Interviewer: The target is a RimJ/RimL family N-acetyltransferase from Actinocorallia herbida: MEIRAFEAGDVPGLLRWIDGFEALVLWTGPNRFRWPLDRAQLARYAAEAGTDLLIWSFVDHGAVVGHASLAVDRAAGTARLGRVLVAPEARGRGLGEAVVRAAQRAAFADPGTRRLTLGVYARNTGAVRLYERLGFVREEGAGTQVLVNGVPWSSFEMAVTADAWRSAGPDEHAADRSGIEKRR

The starting binder is a nanobody, numbered sequentially along its chain: QVQLQESGGGLVQAGGSLRLSCAASGSISSSYAMGWYRQAPGKEREFVAGIFSSGSTKYADSVKGRFTISRDNAKNTVYLQMNSLKPEDTAVYYCAVGILVYHRRTGKWELANPYWGQGTQVTVSS

Predicted structure:
Amino acid sequence: MEIRAFEAGDVPGLLRWIDGFEALVLWTGPNRFRWPLDRAQLARYAAEAGTDLLIWSFVDHGAVVGHASLAVDRAAGTARLGRVLVAPEARGRGLGEAVVRAAQRAAFADPGTRRLTLGVYARNTGAVRLYERLGFVREEGAGTQVLVNGVPWSSFEMAVTADAWRSAGPDEHAADRSGIEKRR
Amino acid sequence: QVQLQESGGGLVQAGGSLRLSCAASGSISSSYAMGWYRQAPGKEREFVAGIFSSGSTKYADSVKGRFTISRDNAKNTVYLQMNSLKPEDTAVYYCAVGILVYHRRTGKWELANPYWGQGTQVTVSS
Repeated sequence: MEIRAFEAGDVPGLLRWIDGFEALVLWTGPNRFRWPLDRAQLARYAAEAGTDLLIWSFVDHGAVVGHASLAVDRAAGTARLGRVLVAPEARGRGLGEAVVRAAQRAAFADPGTRRLTLGVYARNTGAVRLYERLGFVREEGAGTQVLVNGVPWSSFEMAVTADAWRSAGPDEHAADRSGIEKRR
Repeated sequence: QVQLQESGGGLVQAGGSLRLSCAASGSISSSYAMGWYRQAPGKEREFVAGIFSSGSTKYADSVKGRFTISRDNAKNTVYLQMNSLKPEDTAVYYCAVGILVYHRRTGKWELANPYWGQGTQVTVSS
């Protein structure tokens, strides 16, 4: 699996993956985009990429299969993984784990990044279990409820430290490097 | 784009009533809530009330029992019936459309990433 910068050519695919209001809220939460999502909004988002916001496309066998963003706060030594999404046709094949492992490697490749955080909706039990398996620990006291057609979606924060990530067995790092090398 | 037009503000004596209206132009997803904020001089905007297309409502504690939000889905219009008005209700009232969010730490509601109206002045004299 290869990580590259999100490009203008990726916008149509991402727009198709986010096919409803619930998908939009699940992908990015309530604060960044408006429904209906459109090309102009995603173009403005793509243009925000820079040293403090990395926006990624994940490529497997020549196809874009995933998306994520990384907001970097170098003064705090933290990064925030966000907008993690796997293409619908790629779901159920372990690619979600591969995307998050690749994102962890990319985030912690910067030695100034000591802590990686994310938010997750409690109802997304598959993502919660995946993040726990990859060393993320739930943080207490944080969270919101977002009302989606009157239905409350509760969220909470998770984090992993660089030390905890590096203390994972060599098999995780070796397998991840071997399975994530570029394939074209 | 969504544009919001408020009406119904004005001057009223304490204990009186006013009804605010806000008409939306353009398409609003049924997943969005419509609502009201207010801003008194020198203070930050604060959430007043919100309503979904389903009719489900949320209120700030300071107005609960006195204010009633309602919605006409066919007209894309939200109303705020304000009863038992007090001088501390004096503010510019803003219509807003957004996603209802509850913050557990503060116990407060908000409309996230909202479209805003222009605002209408409500003045409650003693």

Where do they meet?

Designer: The binder's CDR3 runs along the target's T144 to V148 strand and reaches its P30 to W35 loop. CDR1 lies against the target's helical F21, and CDR2 near its L147. Every structure and effect on binding here is a computed estimate, never a measurement. Each mutant is compared with the parent, the best design so far.

Interviewer: Do I99->G and Y102->R, both in CDR3, improve or worsen binding?

Designer: They worsen it greatly, by prediction, leaving no reliable pose. The parent's I99 rests on the target's F21 and P30, while Y102 pairs backbones with its Q145. Glycine removes that hydrophobic support and may loosen the loop, though either swap could be responsible.

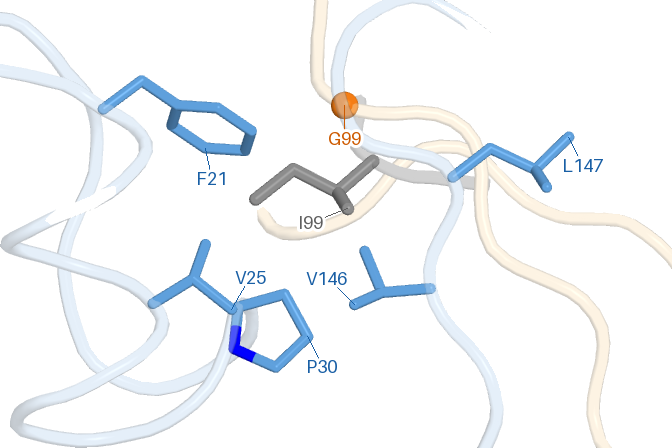
I99->G near the target's F21 and P30, with the old side chain gray, the new one orange and target residues blue. Throughout, dashed lines are the polar contacts of just the one model drawn; the text follows the consensus of the predictions, so the two can differ.

Interviewer: Say we make S31->R in CDR1 and Y115->F in CDR3. Gain, loss or no real change?

Designer: A large predicted loss, with no dependable placement. S31 touches the target's F21 and hydrogen-bonds to its N149, and Y115 lies against its R34. Arginine may be too bulky there, or the tyrosine hydroxyl may matter.

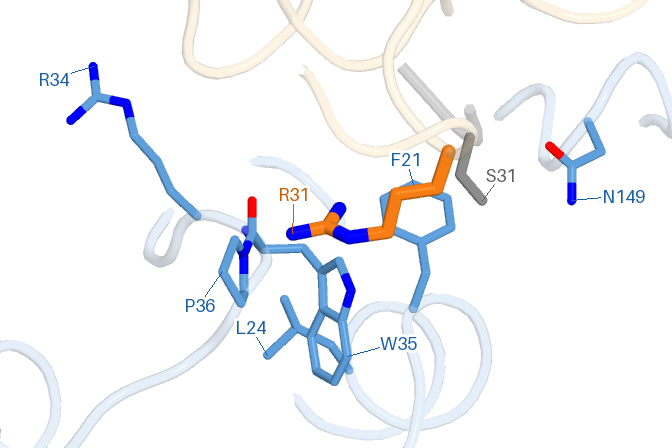
S31->R overlaid on the parent's pose, near the target's F21 and N149.

Interviewer: True or false: with S31->N and Y102->R, the binder falls short of the parent.

Designer: False; it is predicted to bind better and becomes the parent. The binder's N31 stays on the target's F21 but loses serine's bond to N149. R102 keeps the backbone pairing with Q145, and the binder's R104 now leans on G143 and T144. Neither swap can take the credit alone, but arginine is tolerated at 102, which casts suspicion on the earlier I99->G.

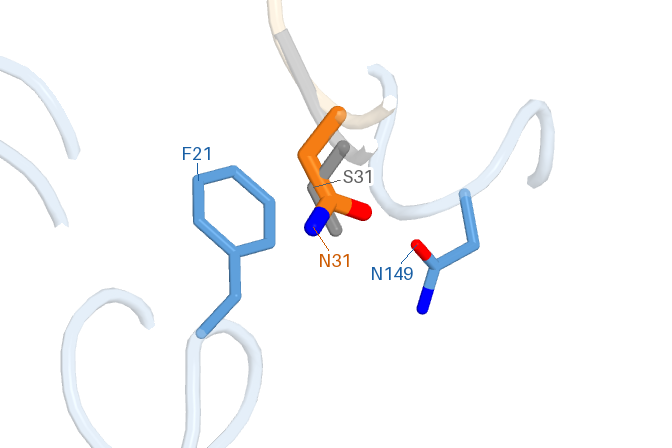
S31->N beside the target's F21 and N149.

Interviewer: Is binding helped or hurt by A112->S with Y115->S, in CDR3?

Designer: Badly hurt, in the prediction. S112 keeps alanine's contact with the target's P30 and adds hydrogen bonds to P30 and N31. S115 hydrogen-bonds to the target's R34 where tyrosine lay against it, and the binder's N113 loses its bond to the F33 backbone. The new polar contacts probably cannot repay the lost aromatic packing.

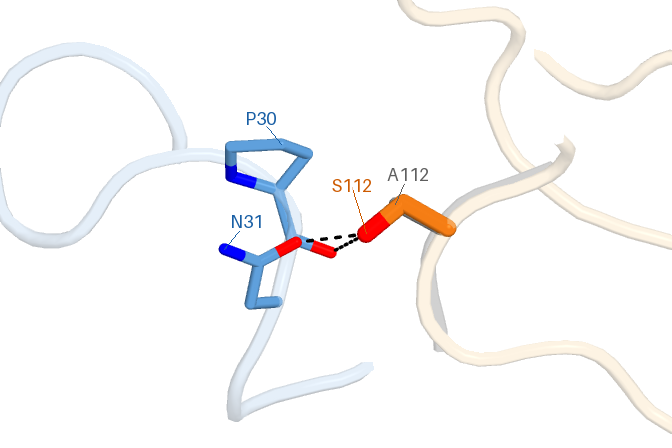
A112->S beside the target's P30 and N31.

Interviewer: Suppose we introduce S29->A in CDR1 and R104->W in CDR3. Gain, loss or neither?

Designer: A heavy computed loss. Position 29 only grazes the target's W35 either way. Tryptophan lies across the target's G143 to Q145 and bonds to the T144 backbone, but gives up arginine's bonds to the G143 and S155 backbones. The binder's V101 also leaves T144, so the large ring may disturb the strand pairing.

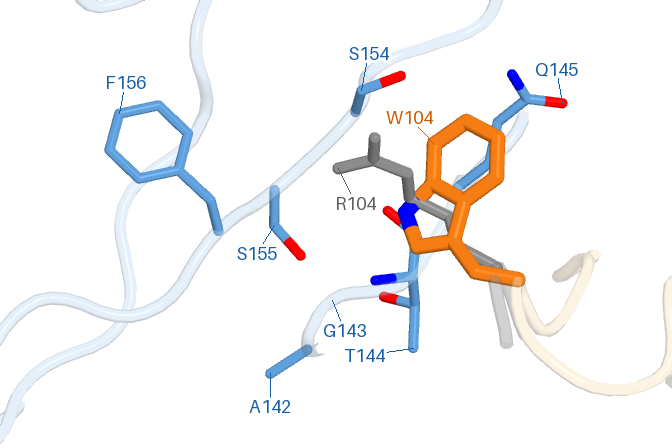
R104->W near the target's G143, T144, Q145 and S155.

Interviewer: True or false: R102->Y with N113->G, in CDR3, weakens binding.

Designer: True; predicted binding is far poorer, and no trustworthy pose emerges. Tyrosine at 102 pairs with the target's Q145 in the starting design, so I suspect the glycine. It strips away a side chain that touches the target's N31 and bonds to its F33 backbone.

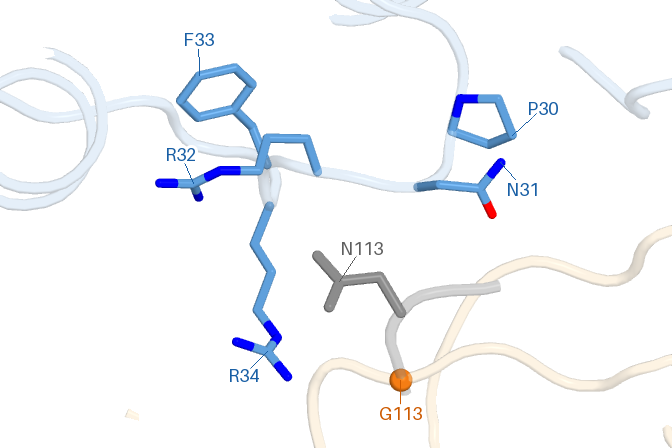
N113->G overlaid on the parent's pose, beside the target's P30 to R34.

Interviewer: Would S29->N with R104->L improve or worsen binding?

Designer: Improve it, by prediction, and both swaps carry forward. N29 still just brushes the target's W35. Leucine keeps the packing on G143 and T144 and the backbone bond to G143, while removing a positive charge near the target's R138. That relief may explain the gain, though it isn't isolated. The binder's N31 also gains a bond to the N149 backbone, while L100 and W109 lose contact with the target's L147.

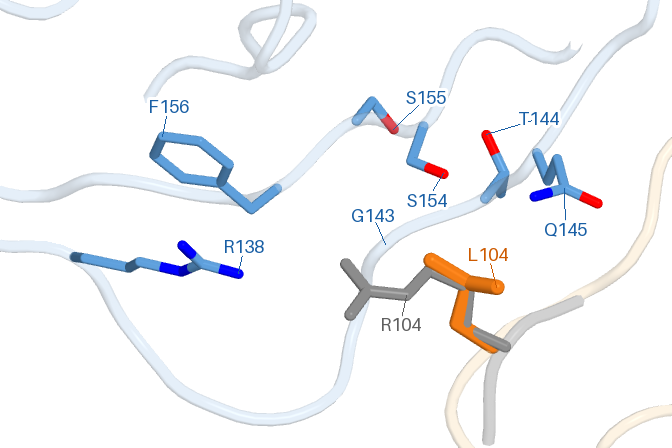
R104->L near the target's R138, G143 and T144.

Interviewer: Say we put N31->D and Y32->F into CDR1. Gain, loss or no change?

Designer: A large modelled loss. Both residues stay on the target's F21, but position 31 stops hydrogen-bonding to N149, and position 32 to the W35 backbone. Each swap removes a side-chain hydrogen-bond donor, which a backbone carbonyl needs as a partner, so both may contribute.

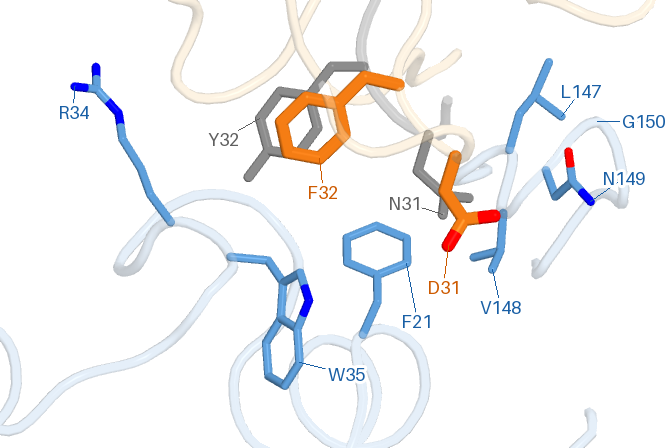
N31->D and Y32->F near the target's F21, W35 and N149.

Interviewer: True or false: N113->L, in CDR3, leaves the binder weaker than the parent.

Designer: False; it is expected to bind about as well, and the parent stays. Leucine loses asparagine's bond to the target's R32 backbone, but keeps the main-chain bond to R34 and fits along N31 to R34. Broader packing seems to offset the polar loss.

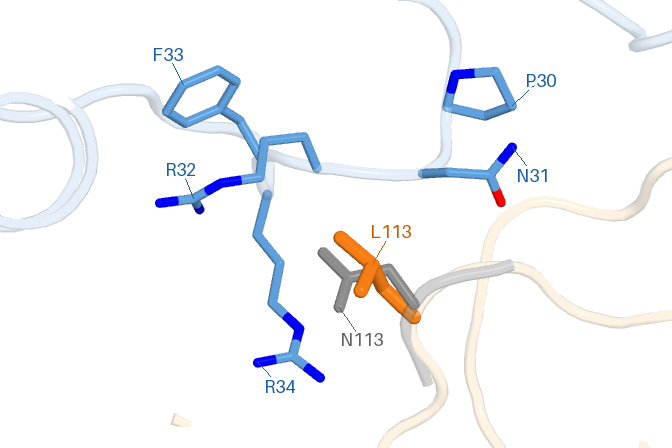
N113->L beside the target's N31 to R34.

Interviewer: Can you tell me whether N31->D and L104->Y together improve or worsen binding?

Designer: They are predicted to worsen it sharply. Tyrosine keeps leucine's contacts and reaches the target's Q145 and S154, hydrogen-bonding to the latter. Aspartate, however, again loses the hydrogen bonding to N149. That repeated loss makes it a suspect, without clearing the tyrosine.

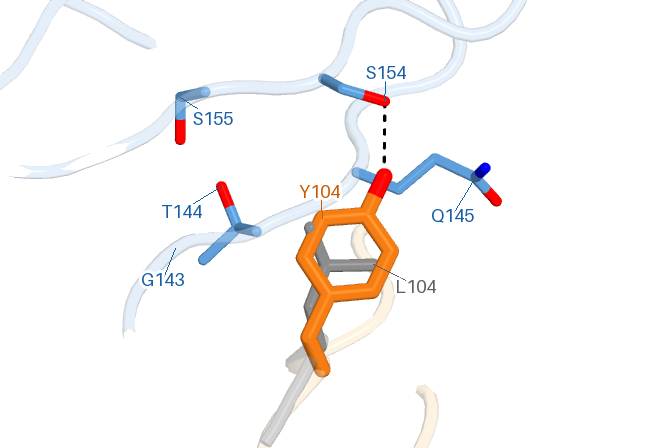
L104->Y near the target's G143 to Q145 and S154.

Interviewer: Suppose we try Y32->R and L104->K. Gain, loss or neither?

Designer: A steep predicted loss. Arginine gives up tyrosine's hold on the target's F21 and W35 backbone, and only skims R34 and W35. Lysine keeps the G143 pairing and adds a bond to the S155 backbone. Both swaps bring positive charge toward a surface carrying R34 and R138, which may be unwelcome.

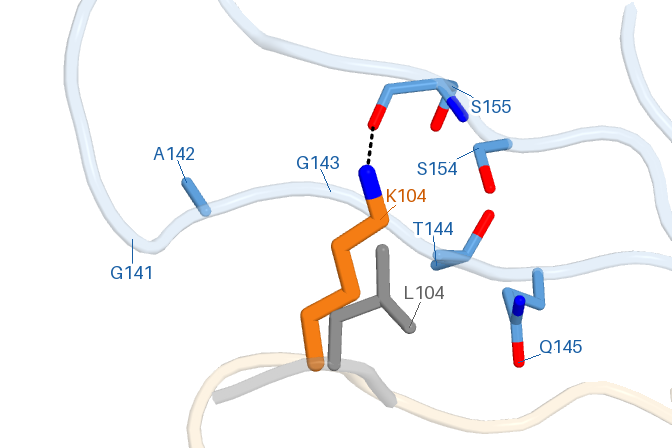
L104->K near the target's G143, T144, S154 and S155.

Interviewer: True or false: N31->T with A112->Y weakens binding.

Designer: True, and severely so in the prediction. Threonine keeps the target's F21 but no longer bonds to N149. Tyrosine at 112 touches the target's P30 and N31 just as alanine does, so its bulk adds no new partner. Either swap could be costly.

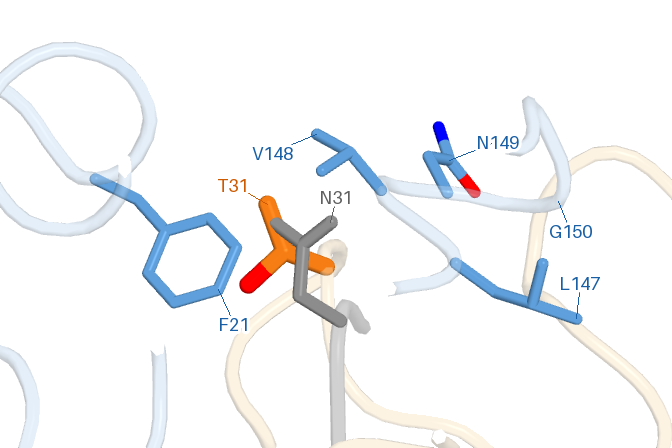
N31->T near the target's F21 and N149.

Interviewer: Does K58->Y, in CDR2, improve or worsen binding?

Designer: It improves predicted binding and joins the parent. Lysine has no lasting target contact, whereas tyrosine settles on the target's L147. The binder's L100 regains its packing and backbone pairing with L147, and L104 reaches Q145. This swap stands alone, and covering a hydrophobic side chain with a ring plausibly steadies the strand pairing.

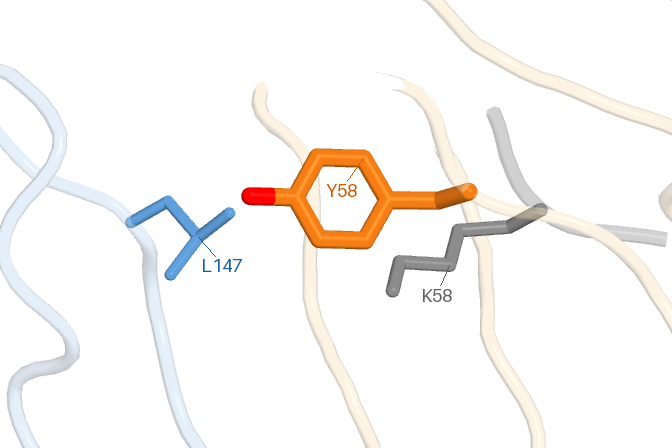
K58->Y beside the target's L147.

Interviewer: Say we make N29->E in CDR1. Gain, loss or no real change?

Designer: No real change is predicted, so N29 stays. Glutamate rests on the target's W35, which asparagine hardly reaches, but that peripheral contact seems to be worth little.

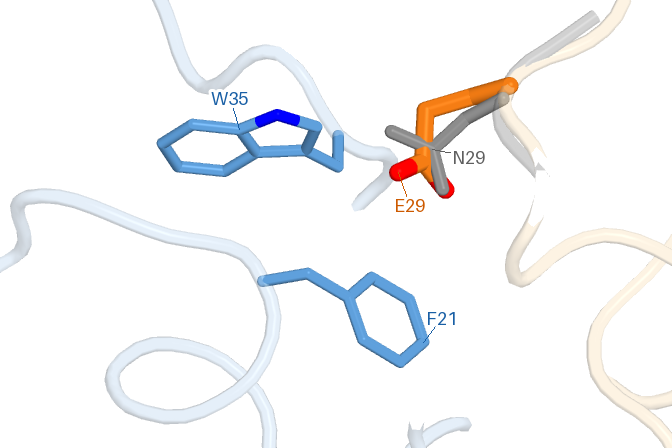
N29->E near the target's F21 and W35.

Interviewer: True or false: Y32->F by itself binds less well than the parent.

Designer: True, according to the prediction. Without the hydroxyl, the bond to the target's W35 backbone goes, and the ring makes only glancing contact with F21. That bond probably helps hold the ring in place.

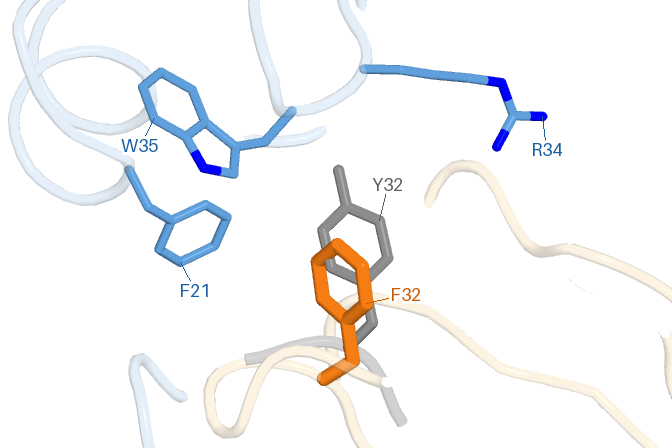
Y32->F near the target's F21, R34 and W35.

Interviewer: Is N113->Q a help or a hindrance?

Designer: A predicted hindrance. Glutamine keeps the packing on the target's N31 and R34 and the main-chain bond to R34, but loses asparagine's side-chain bonding to F33 and R34. The binder's N31 also loses a bond to N149. Leucine does without polar side-chain bonds here, so glutamine's trouble may be losing them without gaining leucine's wider packing.

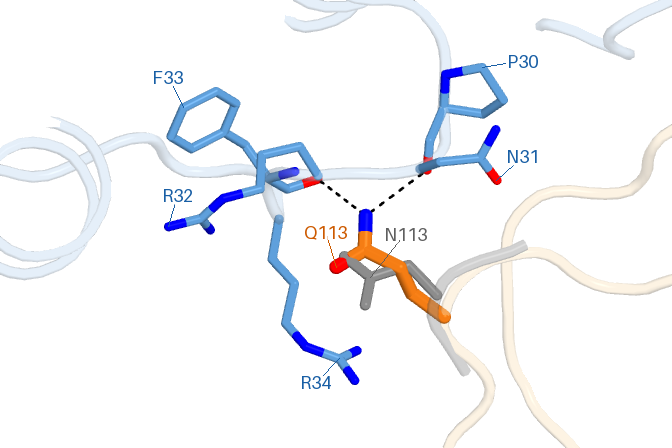
N113->Q beside the target's N31, F33 and R34.

Interviewer: Suppose we combine A33->V in CDR1 with W109->F in CDR3. Gain, loss or neither?

Designer: A computed loss. The binder's position 33 has no stable target contact either way. W109 lightly touches the target's L147, phenylalanine doesn't, and the binder's V101 comes off P30. These small changes don't clearly explain the drop.

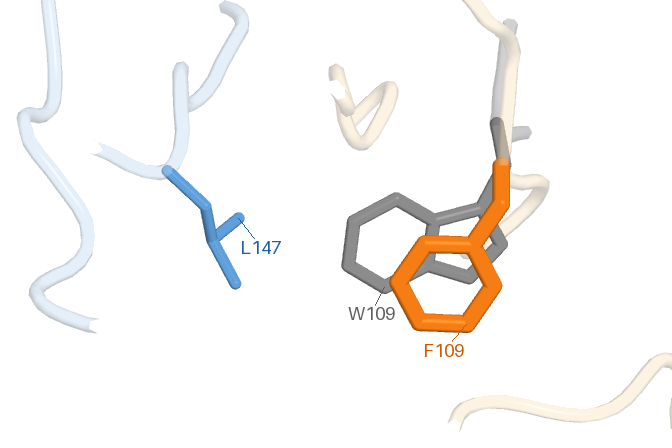
W109->F near the target's L147.

Interviewer: True or false: A33->V with T57->A, in CDR2, weakens binding.

Designer: False; predicted binding is about level, and the parent stays. Neither position holds the target before or after, although Y58 slips off the target's L147 and V101 off P30. Valine appears tolerable, which points tentatively to W109->F in the previous mutant.

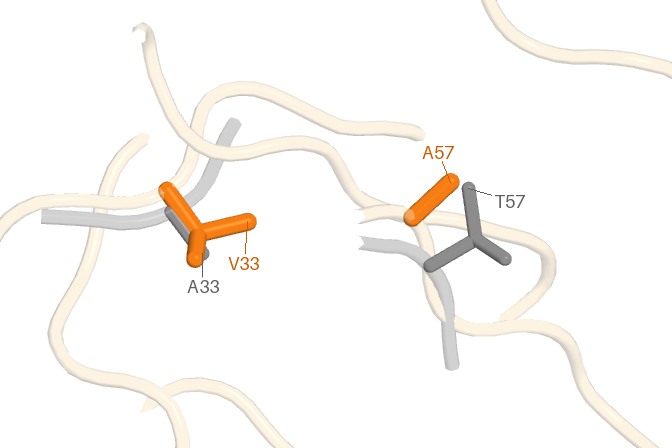
A33->V and T57->A, with no target residue near enough to draw.

Interviewer: Which design comes out best overall?

Designer: The one carrying S29->N, S31->N, K58->Y, Y102->R and R104->L. It has a confidently modelled interface and is predicted to bind far better than the start: QVQLQESGGGLVQAGGSLRLSCAASGSINSNYAMGWYRQAPGKEREFVAGIFSSGSTYYADSVKGRFTISRDNAKNTVYLQMNSLKPEDTAVYYCAVGILVRHLRTGKWELANPYWGQGTQVTVSS

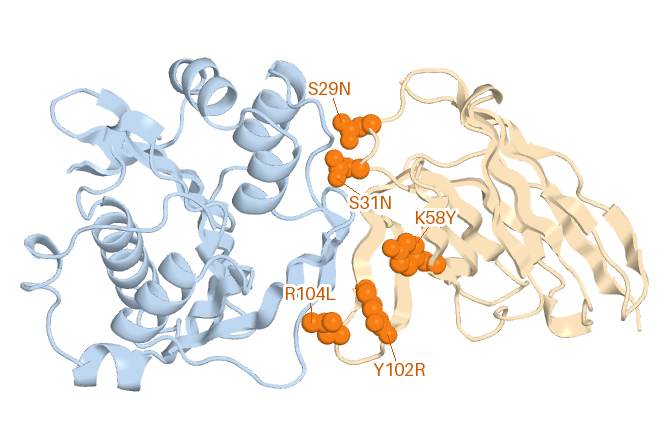
The final complex, with the target pale blue, the binder pale orange and side chains changed from the start as orange spheres.

Interviewer: What does this target want from a binder?

Designer: The predictions favor a CDR3 that pairs backbones with the target's G143, Q145 and L147 through positions 104, 102 and 100. They favor hydrophobic cover around that pairing: the binder's F52, Y58 and L100 on L147, and I99 and V101 on P30. A moderate, uncharged leucine suits 104.

Beside the target's F21, they favor the hydrogen-bond donors N31 and Y32, reaching N149 and the W35 backbone. Along the target's P30 to R34 loop, they favor a small A112, asparagine or leucine at 113, and tyrosine at 115.

They disfavor phenylalanine at 32 and glutamine at 113. From paired swaps, and so less certainly, they also warn against glycine at 99 or 113, aspartate, threonine or arginine at 31, and large rings or positive charge at 104. Added hydrogen bonds alone are no promise of better predicted binding.